# A minibinder against a Chloroflexota 4Fe-4S ferredoxin

The starting design is an 85-residue minibinder that meets a Chloroflexota 4Fe-4S ferredoxin through a loop and helices 1 and 3. All structures and binding changes here are computed, not measured in the laboratory.

Target: MNGMLSVDAKKCMGCYACEIACKEVHGIPPEKLSWIKVVRSDAASSEAEKRGHYLLMVCVHCASPPCVEACPEGVIAQREDGIVLIDSADCTGCELCMEACPYGAIFFSEEDGVAFKCDLCLERVERELWPSCVQHCFAQAFCFEPVG

Starting design: QPYFSYESHEFFASTNLPPGVYDRWEEMMEFFFEDNDVPEEEQEEMLEELENAVRRVEKADPKEALIIIVEFLTILNNFFRRYQQ

Predicted complex (target, then binder):
Amino acid sequence: MNGMLSVDAKKCMGCYACEIACKEVHGIPPEKLSWIKVVRSDAASSEAEKRGHYLLMVCVHCASPPCVEACPEGVIAQREDGIVLIDSADCTGCELCMEACPYGAIFFSEEDGVAFKCDLCLERVERELWPSCVQHCFAQAFCFEPVG
Amino acid sequence: QPYFSYESHEFFASTNLPPGVYDRWEEMMEFFFEDNDVPEEEQEEMLEELENAVRRVEKADPKEALIIIVEFLTILNNFFRRYQQ
């Protein structure tokens, strides 16, 4: 049901700050995918809305993560604090976790042949800071629930 | 600076961001300024911060540009929080 992160997509204004922040904090090259993705809905453009309609493909770190159950290699695990991590180095590239994720929040590296996903900015969260995407969202579309 | 095309800016070309993202940021700032009756001097300061970030990004490689932009976004979010009691 719920996870450690939630997003109210109706608040999203399409600034892409979350993607930029994600790349910066994780050292992701600018031309590569961030571990969160903002997608503009085609239907939104017909209403001439300044904010439009956006979908956020973001891992919510589910309380009962289907990606963990879907991985035949056992390289996706949920920590005691609820954070769901993937060991991409041991990933075989079967992509079953991507099918299982209801948020489309697991991505694939064609170059490395492995899946990758958000780690909830673990290093920041362990220092009691917010995930970088949450900190930098102008519209405050995210709600973050840390677990002790 | 008003003669720059943000769509042709080198940072935009080096990232997977949609065209016009800088214009989106400026628009969001202007909405915020109006909604919160932000004093003109503060509005000018924040718009200058955006322009300064753009100028720095123009001289930066793409990885450095990400850092510069996040620094600006941090400044902007701290500014927004001062008006969110």
């Amino acid at each position: 049901m719920n996870g450690m992160l939630s997003v109210d997509a109706k608040k999203c204004m399409g600034c892409y700050a979350c993607e930029i922040a994600c790349k910066e904090v994780h050292g992701i090259p600018p031309e590569k995918l961030s571990w969160i993705k903002v997608v503009r809905s085609d239907a939104a453009s017909s209403e001439a809305e300044k904010r439009g309609h956006y979908l956020l493909m973001v891992c919510v770190h589910c309380a009962s993560p289907p990606c963990v159950e879907a991985c035949p290699e056992g390289v996706i695990a949920q920590r005691e604090d609820g954070i769901v991590l993937i060991d991409s180095a041991d990933c075989t590239g079967c992509e079953l976790c991507m099918e299982a994720c209801p948020y489309g929040a697991i991505f694939f590296s064609e170059e490395d042949g492995v899946a990758f996903k958000c780690d909830l900015c673990l290093e920041r969260v362990e220092r009691e800071l917010w995930p970088s995407c949450v900190q930098h969202c102008f519209a405050q579309a995210f709600c973050f629930e840390p677990v002790g | 600076q008003p003669y720059f095309s943000y769509e042709s800016h080198e940072f935009f070309a080096s990232t997977n961001l949609p065209p016009g993202v800088y214009d989106r940021w400026e628009e969001m700032m202007e909405f915020f300024f109006e909604d919160n009756d932000v004093p003109e001097e503060e509005q000018e300061e924040m718009l200058e911060e955006l322009e300064n970030a753009v100028r720095r990004v123009e001289k930066a490689d793409p990885k450095e540009a990400l850092i510069i932009i996040v620094e600006f976004l941090t400044i902007l979010n701290n500014f927004f929080r001062r008006y969110q009691q």

The binder's loop lies against target Tyr16, Ile20 and Pro30, and helix 1 covers target Met13 and Cys15. Helix 3 runs from target Pro30 past Ile20 to His136 and Phe138. A script chooses replacements in the binder, each step building on the best design so far.

## The loop and flanking helices

Step 1 changes threonine 15 to asparagine, leucine 17 to glutamate, arginine 24 to lysine and asparagine 77 to aspartate. The originals touch, respectively, target Pro30, Tyr16 and Ile20, the Lys50 backbone, and His136 and Phe138. The variant is expected to fall short of the starting design in binding. The pose shifts, and although Lys24 and Asp77 find hydrogen bonds, both loop positions disengage, perhaps because polar groups suit that nonpolar surface poorly.

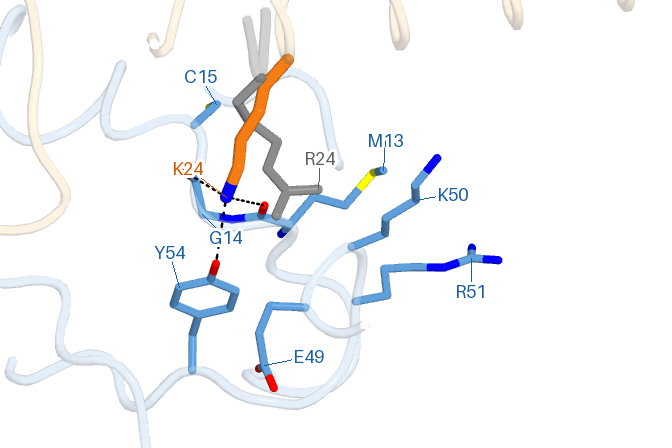
Arginine 24 to lysine near target Met13, Cys15 and Lys50, with the old side chain gray, the new one orange and target residues blue. Only one of the repeated predictions is pictured each time, with dashes for its possible hydrogen bonds; the text follows the consensus of the predictions, so the two can differ.

Step 2 changes valine 70, which rests on target Ile20, Glu24 and His136, to isoleucine. The variant is predicted to lose affinity. Ile70 trades target His136 for Ala21, and binder Trp25 leaves target Phe138, suggesting little room for extra bulk.

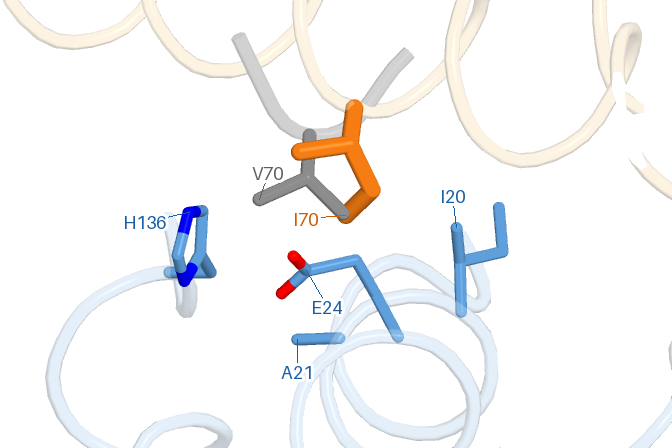
Valine 70 to isoleucine, with target Ile20, Ala21, Glu24 and His136.

Step 3 changes methionine 28, lying across target Met13, Cys15 and Phe138, to alanine. By the model's reckoning, this is a weaker binder. Ala28 reaches only Met13, so methionine's length probably serves to span this patch.

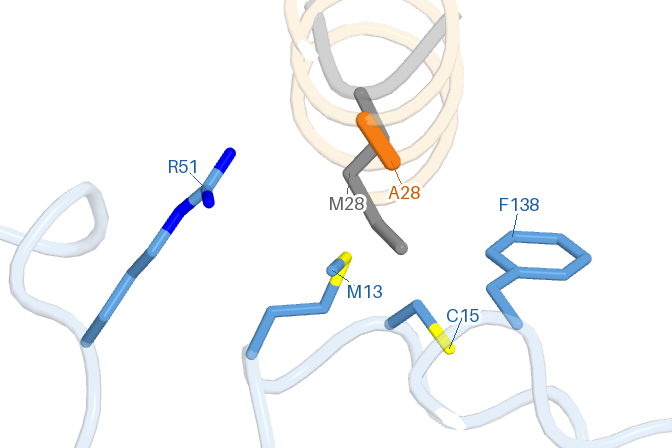
Methionine 28 to alanine, with target Met13, Cys15 and Phe138.

Step 4 changes arginine 24 to methionine, and lysine 63, leucine 66 and arginine 81 each to valine. The arginines hydrogen-bond to the target backbone at Lys50 and Gln135, Lys63 grazes target Pro30, and Leu66 touches target Lys23 and Pro30. The complex is predicted to form less readily. Val66 adds target Ile20 and Glu24, but both arginine bonds disappear and binder Trp25 leaves target Ile20 and Phe138, losses that may outweigh the gain.

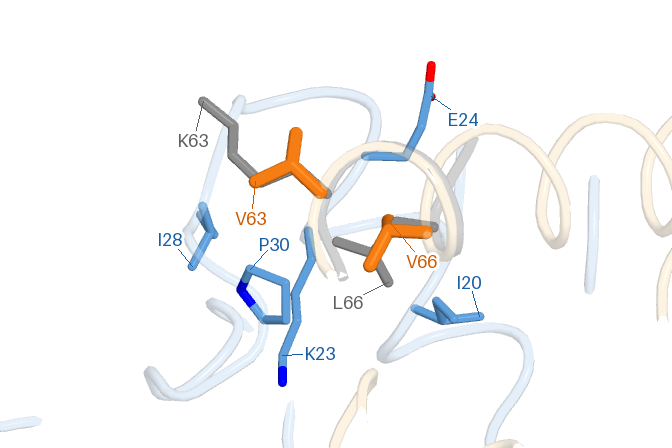
Leucine 66 to valine and lysine 63 to valine, with target Ile20, Lys23, Glu24 and Pro30.

Step 5 changes arginine 24 to threonine, tryptophan 25 to leucine, proline 62 to glutamate and asparagine 77 to valine. Trp25 hydrogen-bonds to the target's Cys15 backbone and touches Cys15, Ile20 and Phe138. Pro62 meets target Pro30, and the other two sit as in step 1. Binding is expected to fall short of the best design so far. Thr24 and Leu25 make no lasting contact, and Glu62 approaches target Glu31, making lost packing and charge repulsion plausible causes.

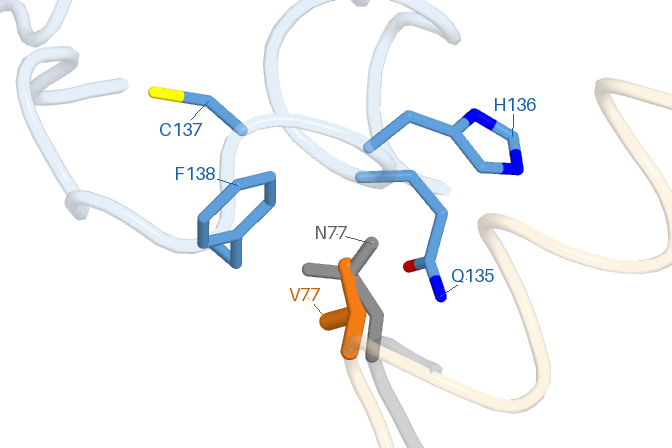
Asparagine 77 to valine, with target Gln135, His136, Cys137 and Phe138.

## Helix 3 along target Ile20 and His136

Step 6 changes tyrosine 6 to aspartate, alanine 13 to glycine and leucine 73 to threonine. Only Leu73 has steady contacts, with target Ala17, His136 and Phe138. Predicted affinity drops. Thr73 hydrogen-bonds to His136 while binder Thr74 stops doing so, and the pose shifts. Glycine may loosen the loop, but its effect is not isolated.

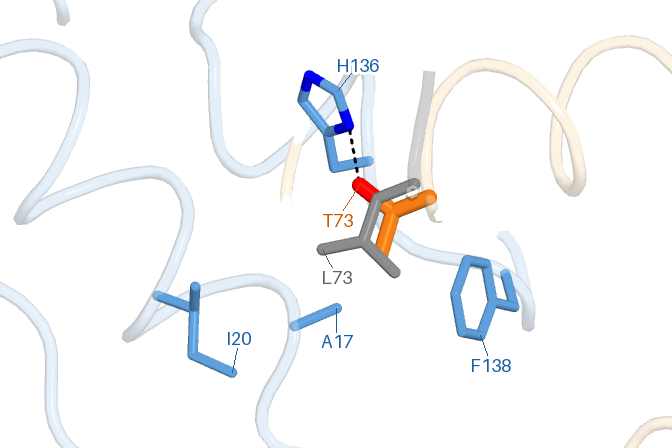
Leucine 73 to threonine, with target Ala17, His136 and Phe138.

Step 7 changes arginine 24 to threonine, leucine 66 to isoleucine and asparagine 77 to methionine. The originals meet, respectively, target Lys50, Lys23 and Pro30, and His136 and Phe138. The model rates this a stronger binder, and it becomes the best design so far. Thr24 touches target Cys15, Ile66 adds target Ile20 and Glu24, and Met77 adds target Cys137. Broader nonpolar packing may explain the gain, although no single replacement can be credited.

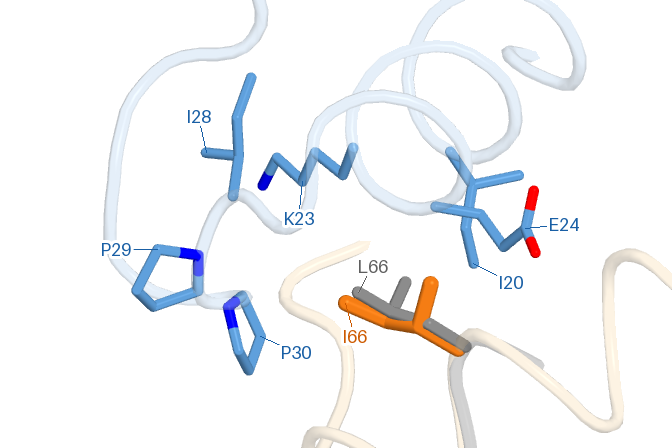
Leucine 66 to isoleucine, with target Ile20, Lys23, Glu24 and Pro30.

Step 8 changes valine 21 to alanine, lysine 63 to alanine, isoleucine 66 to valine and leucine 73 to serine. These touch, respectively, target Tyr16, Pro30 (lightly), the surface from Ile20 to Pro30, and Ala17. The complex is predicted to form far less readily. Ser73 hydrogen-bonds to target His136, but Ala21 disengages and Val66 loses target Lys23. Shrinking several side chains together probably leaves the interface underpacked.

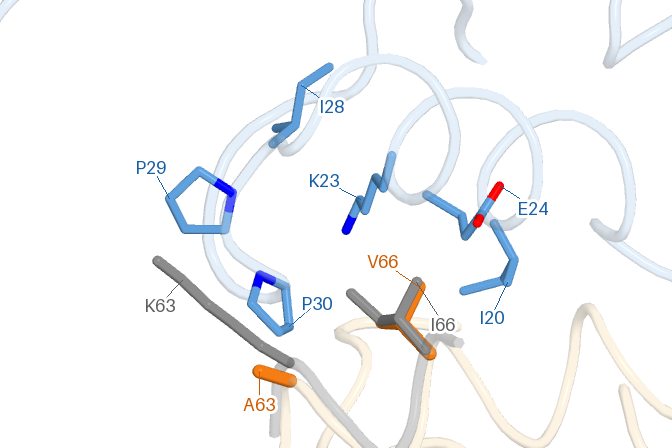
Isoleucine 66 to valine and lysine 63 to alanine, with target Ile20, Lys23, Glu24 and Pro30.

## The loop and helix 1

Step 9 changes threonine 15, now against target Ile20, to glutamate. The variant is expected to fall far short of the best design so far in binding. Glu15 holds no contact, the pose shifts, and binder Ile66 also leaves Ile20. A charge is probably unwelcome beside this hydrophobic residue.

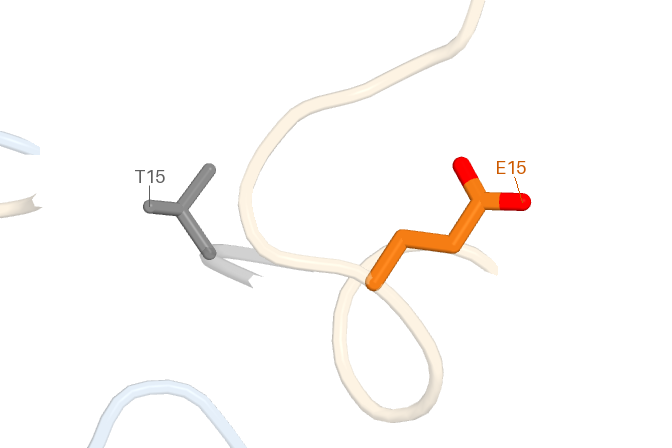
Threonine 15 to glutamate, with the old binder laid onto the new pose and no target residue close enough to draw.

Step 10 changes tryptophan 25, which touches target Cys15 and hydrogen-bonds to its backbone, to phenylalanine. The variant is predicted to lose affinity. Phe25 still meets Cys15, but the bond is gone and the pose shifts. The indole NH, absent from both phenylalanine and leucine, appears to matter.

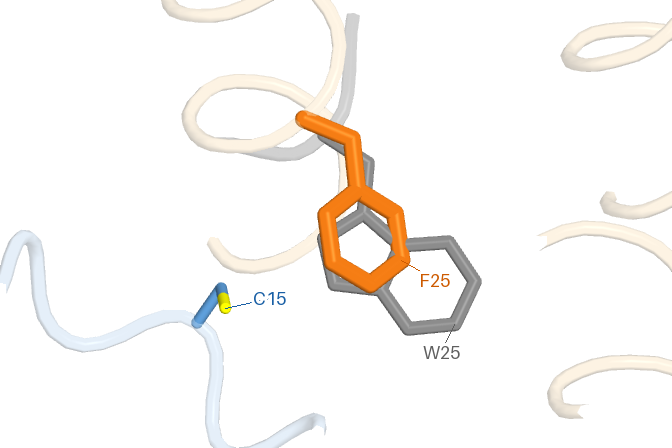
Tryptophan 25 to phenylalanine, with target Cys15.

Step 11 changes leucine 17 to methionine, methionine 28 to isoleucine, methionine 29 to glutamine and proline 62 to glutamate. Leu17 touches target Ile20, Met28 target Met13 and Phe138, and Pro62 target Pro30, while Met29 has no steady partner. By the model's reckoning, this is a much weaker binder. Met17 keeps Ile20, but Ile28 loses Met13 and Glu62 again nears target Glu31. Shorter reach and repulsion may both contribute.

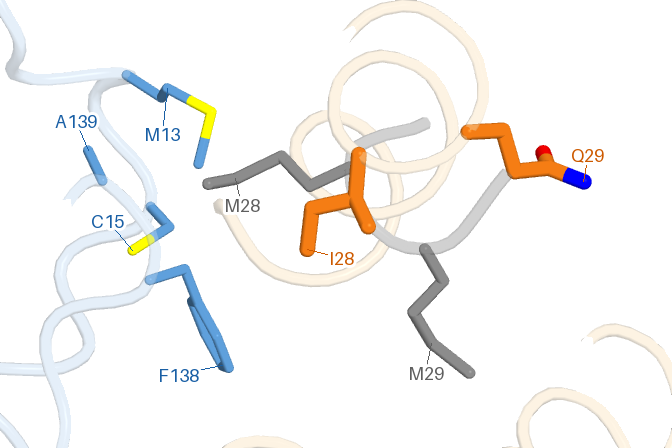
Methionine 28 to isoleucine and methionine 29 to glutamine, with target Met13, Cys15 and Phe138.

Step 12 changes asparagine 16, which brushes target Lys23, Pro30 and Glu31, to lysine. The complex is predicted to form far less readily. Lys16 finds no partner, the pose shifts, and binder Thr15 and Ile66 leave target Ile20. A long cationic side chain may fit poorly so near target Lys23.

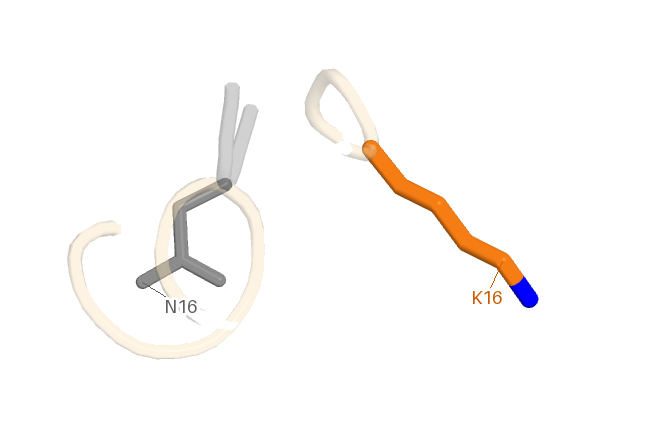
Asparagine 16 to lysine, with the old binder laid onto the new pose and no target residue near enough to show.

Step 13 changes asparagine 16 to alanine, leucine 17 to glycine and proline 18 to leucine. Beside the light contacts of Asn16, Leu17 rests on target Ile20 and Pro18 on target Tyr16. Binding is expected to fall far below that of the best design so far. None of the new residues engages the target, probably because the loop loses both hydrophobic bulk and rigidity.

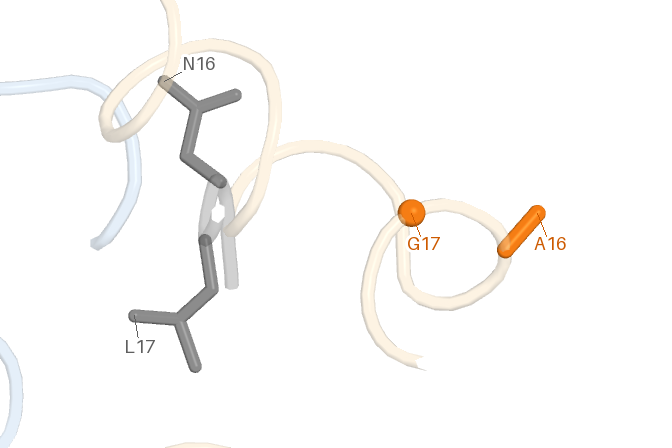
Asparagine 16 to alanine and leucine 17 to glycine, with the old binder laid onto the new pose and no target residue within drawing range.

## Helix 3 and the edges of the site

Step 14 changes proline 18 to arginine, glutamate 27 to methionine, proline 62 to alanine and valine 70 to glycine. The prolines touch target Tyr16 and Pro30, Glu27 forms a salt bridge with target Arg51, and Val70 meets target Ile20 and Glu24. Predicted affinity drops sharply. The model cannot place this variant reliably, so its contacts offer no explanation, although glycine generally destabilizes helices.

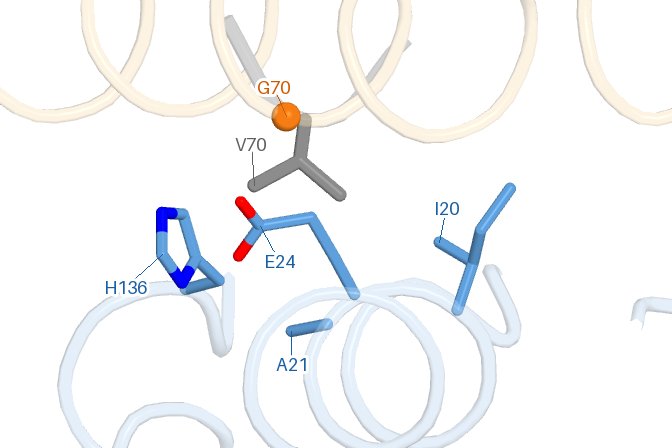
Valine 70 to glycine, with the variant laid onto the earlier design's pose beside target Ile20, Ala21, Glu24 and His136.

Step 15 changes phenylalanine 80, by now without a steady contact, to arginine. The model rates this a stronger binder, and it is carried forward. Arg80 lies against target Phe138 and Gln140, hydrogen-bonding to Gln140 and to the Phe138 backbone. Its length and hydrogen-bond donors likely suit this polar edge better than a phenyl ring does.

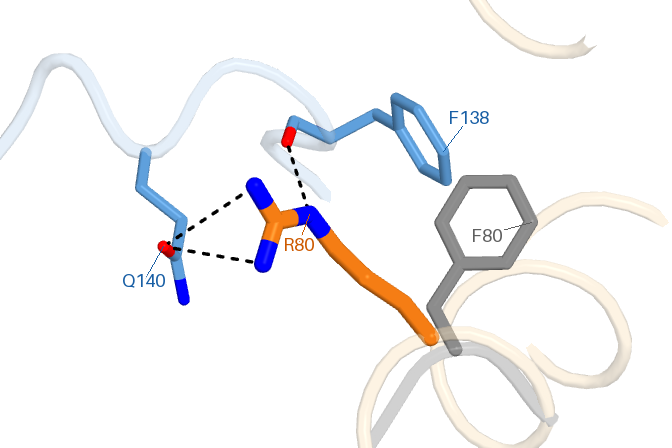
Phenylalanine 80 to arginine, with target Phe138 and Gln140.

Step 16 changes proline 2 to asparagine, tyrosine 6 to aspartate, asparagine 16 to isoleucine and leucine 73 to threonine. The first two lack steady contacts, Asn16 hydrogen-bonds to the target's Glu31 backbone, and Leu73 touches target Ala17 and His136. The complex is predicted to form more readily, and all four replacements are kept. Ile16 settles on target Ile20 and Pro30, binder Ile66 regains Ile20 after losing it in step 15, and Thr73 hydrogen-bonds to His136. Because Asp6 and Thr73 also appear in the unsuccessful step 6, the packing of Ile16 is a plausible but untested explanation.

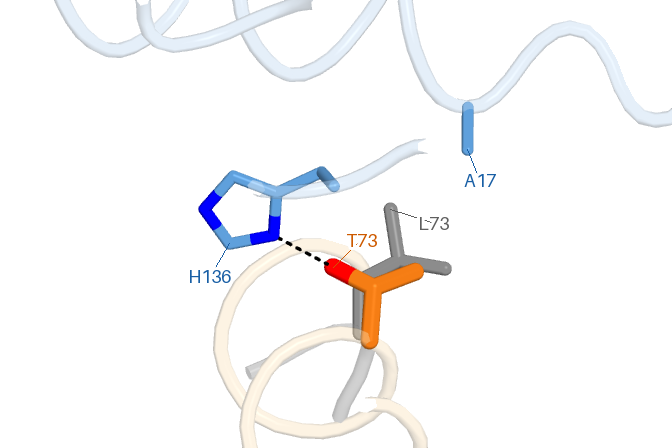
Leucine 73 to threonine, with target Ala17 and His136.

Step 17 changes phenylalanine 32 to methionine, proline 62 to tyrosine and isoleucine 66 to valine. Phe32 touches target Phe138, Pro62 target Pro30, and Ile66 target Ile20, Lys23, Glu24 and Pro30. The variant is expected to fall short of the best design so far in binding. Met32 keeps Phe138 and Tyr62 hydrogen-bonds to the target's Ile28 backbone, but the pose shifts and Val66 loses Lys23 and Pro30, which may cost more than the bond provides.

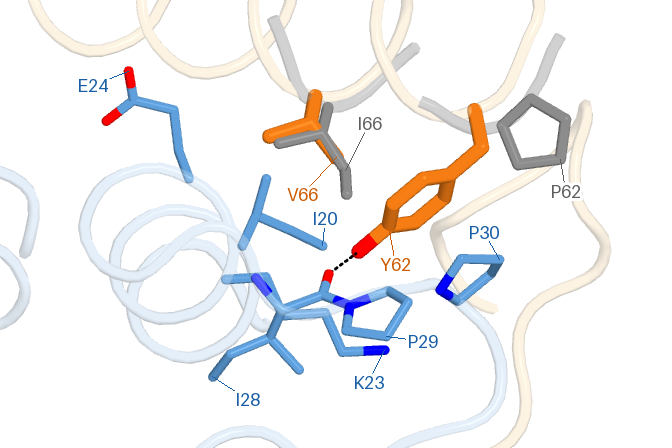
Isoleucine 66 to valine and proline 62 to tyrosine, with target Ile20, Lys23, Ile28 and Pro30.

## What the target wants from a binder

The best design overall comes from step 16 and retains the replacements of steps 7 and 15. It is predicted to bind far better than the starting design, with a confidently modelled interface.

Final design: QNYFSDESHEFFASTILPPGVYDTWEEMMEFFFEDNDVPEEEQEEMLEELENAVRRVEKADPKEAIIIIVEFTTILMNFRRRYQQ

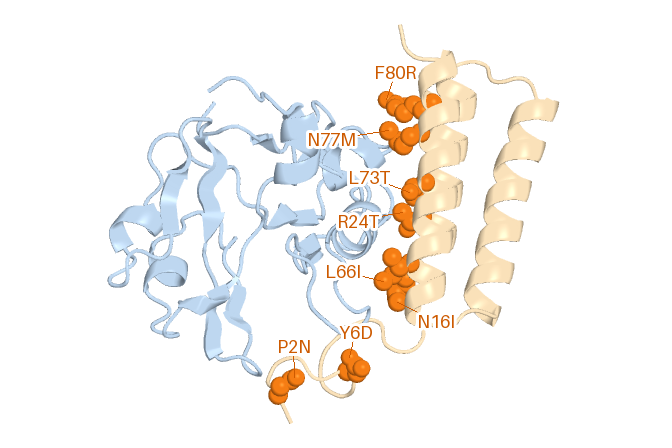
The final complex, with the target pale blue, the binder pale orange and side chains that differ from the start as orange spheres.

The predictions favor nonpolar cover over target Ile20 and Pro30, supplied by binder Ile16, Leu17, Pro62, Ile66, Ile69 and Val70, with Pro18 on target Tyr16. Around target Met13, Cys15 and Phe138, they favor a backbone hydrogen bond from binder Trp25 and the long reach of Met28. Toward target His136 to Gln140, binder Met77 provides packing while Thr73 and Arg80 provide hydrogen bonds. Among the retained replacements, only Arg80 is tested alone.

The predictions disfavor glutamate at binder position 15, lysine at 16, phenylalanine at 25, alanine at 28 and isoleucine at 70. With less certainty, since they occur only in combinations, they also disfavor glutamate at 62 near target Glu31, valine at 66 and glycine in the contacting loop or helix 3.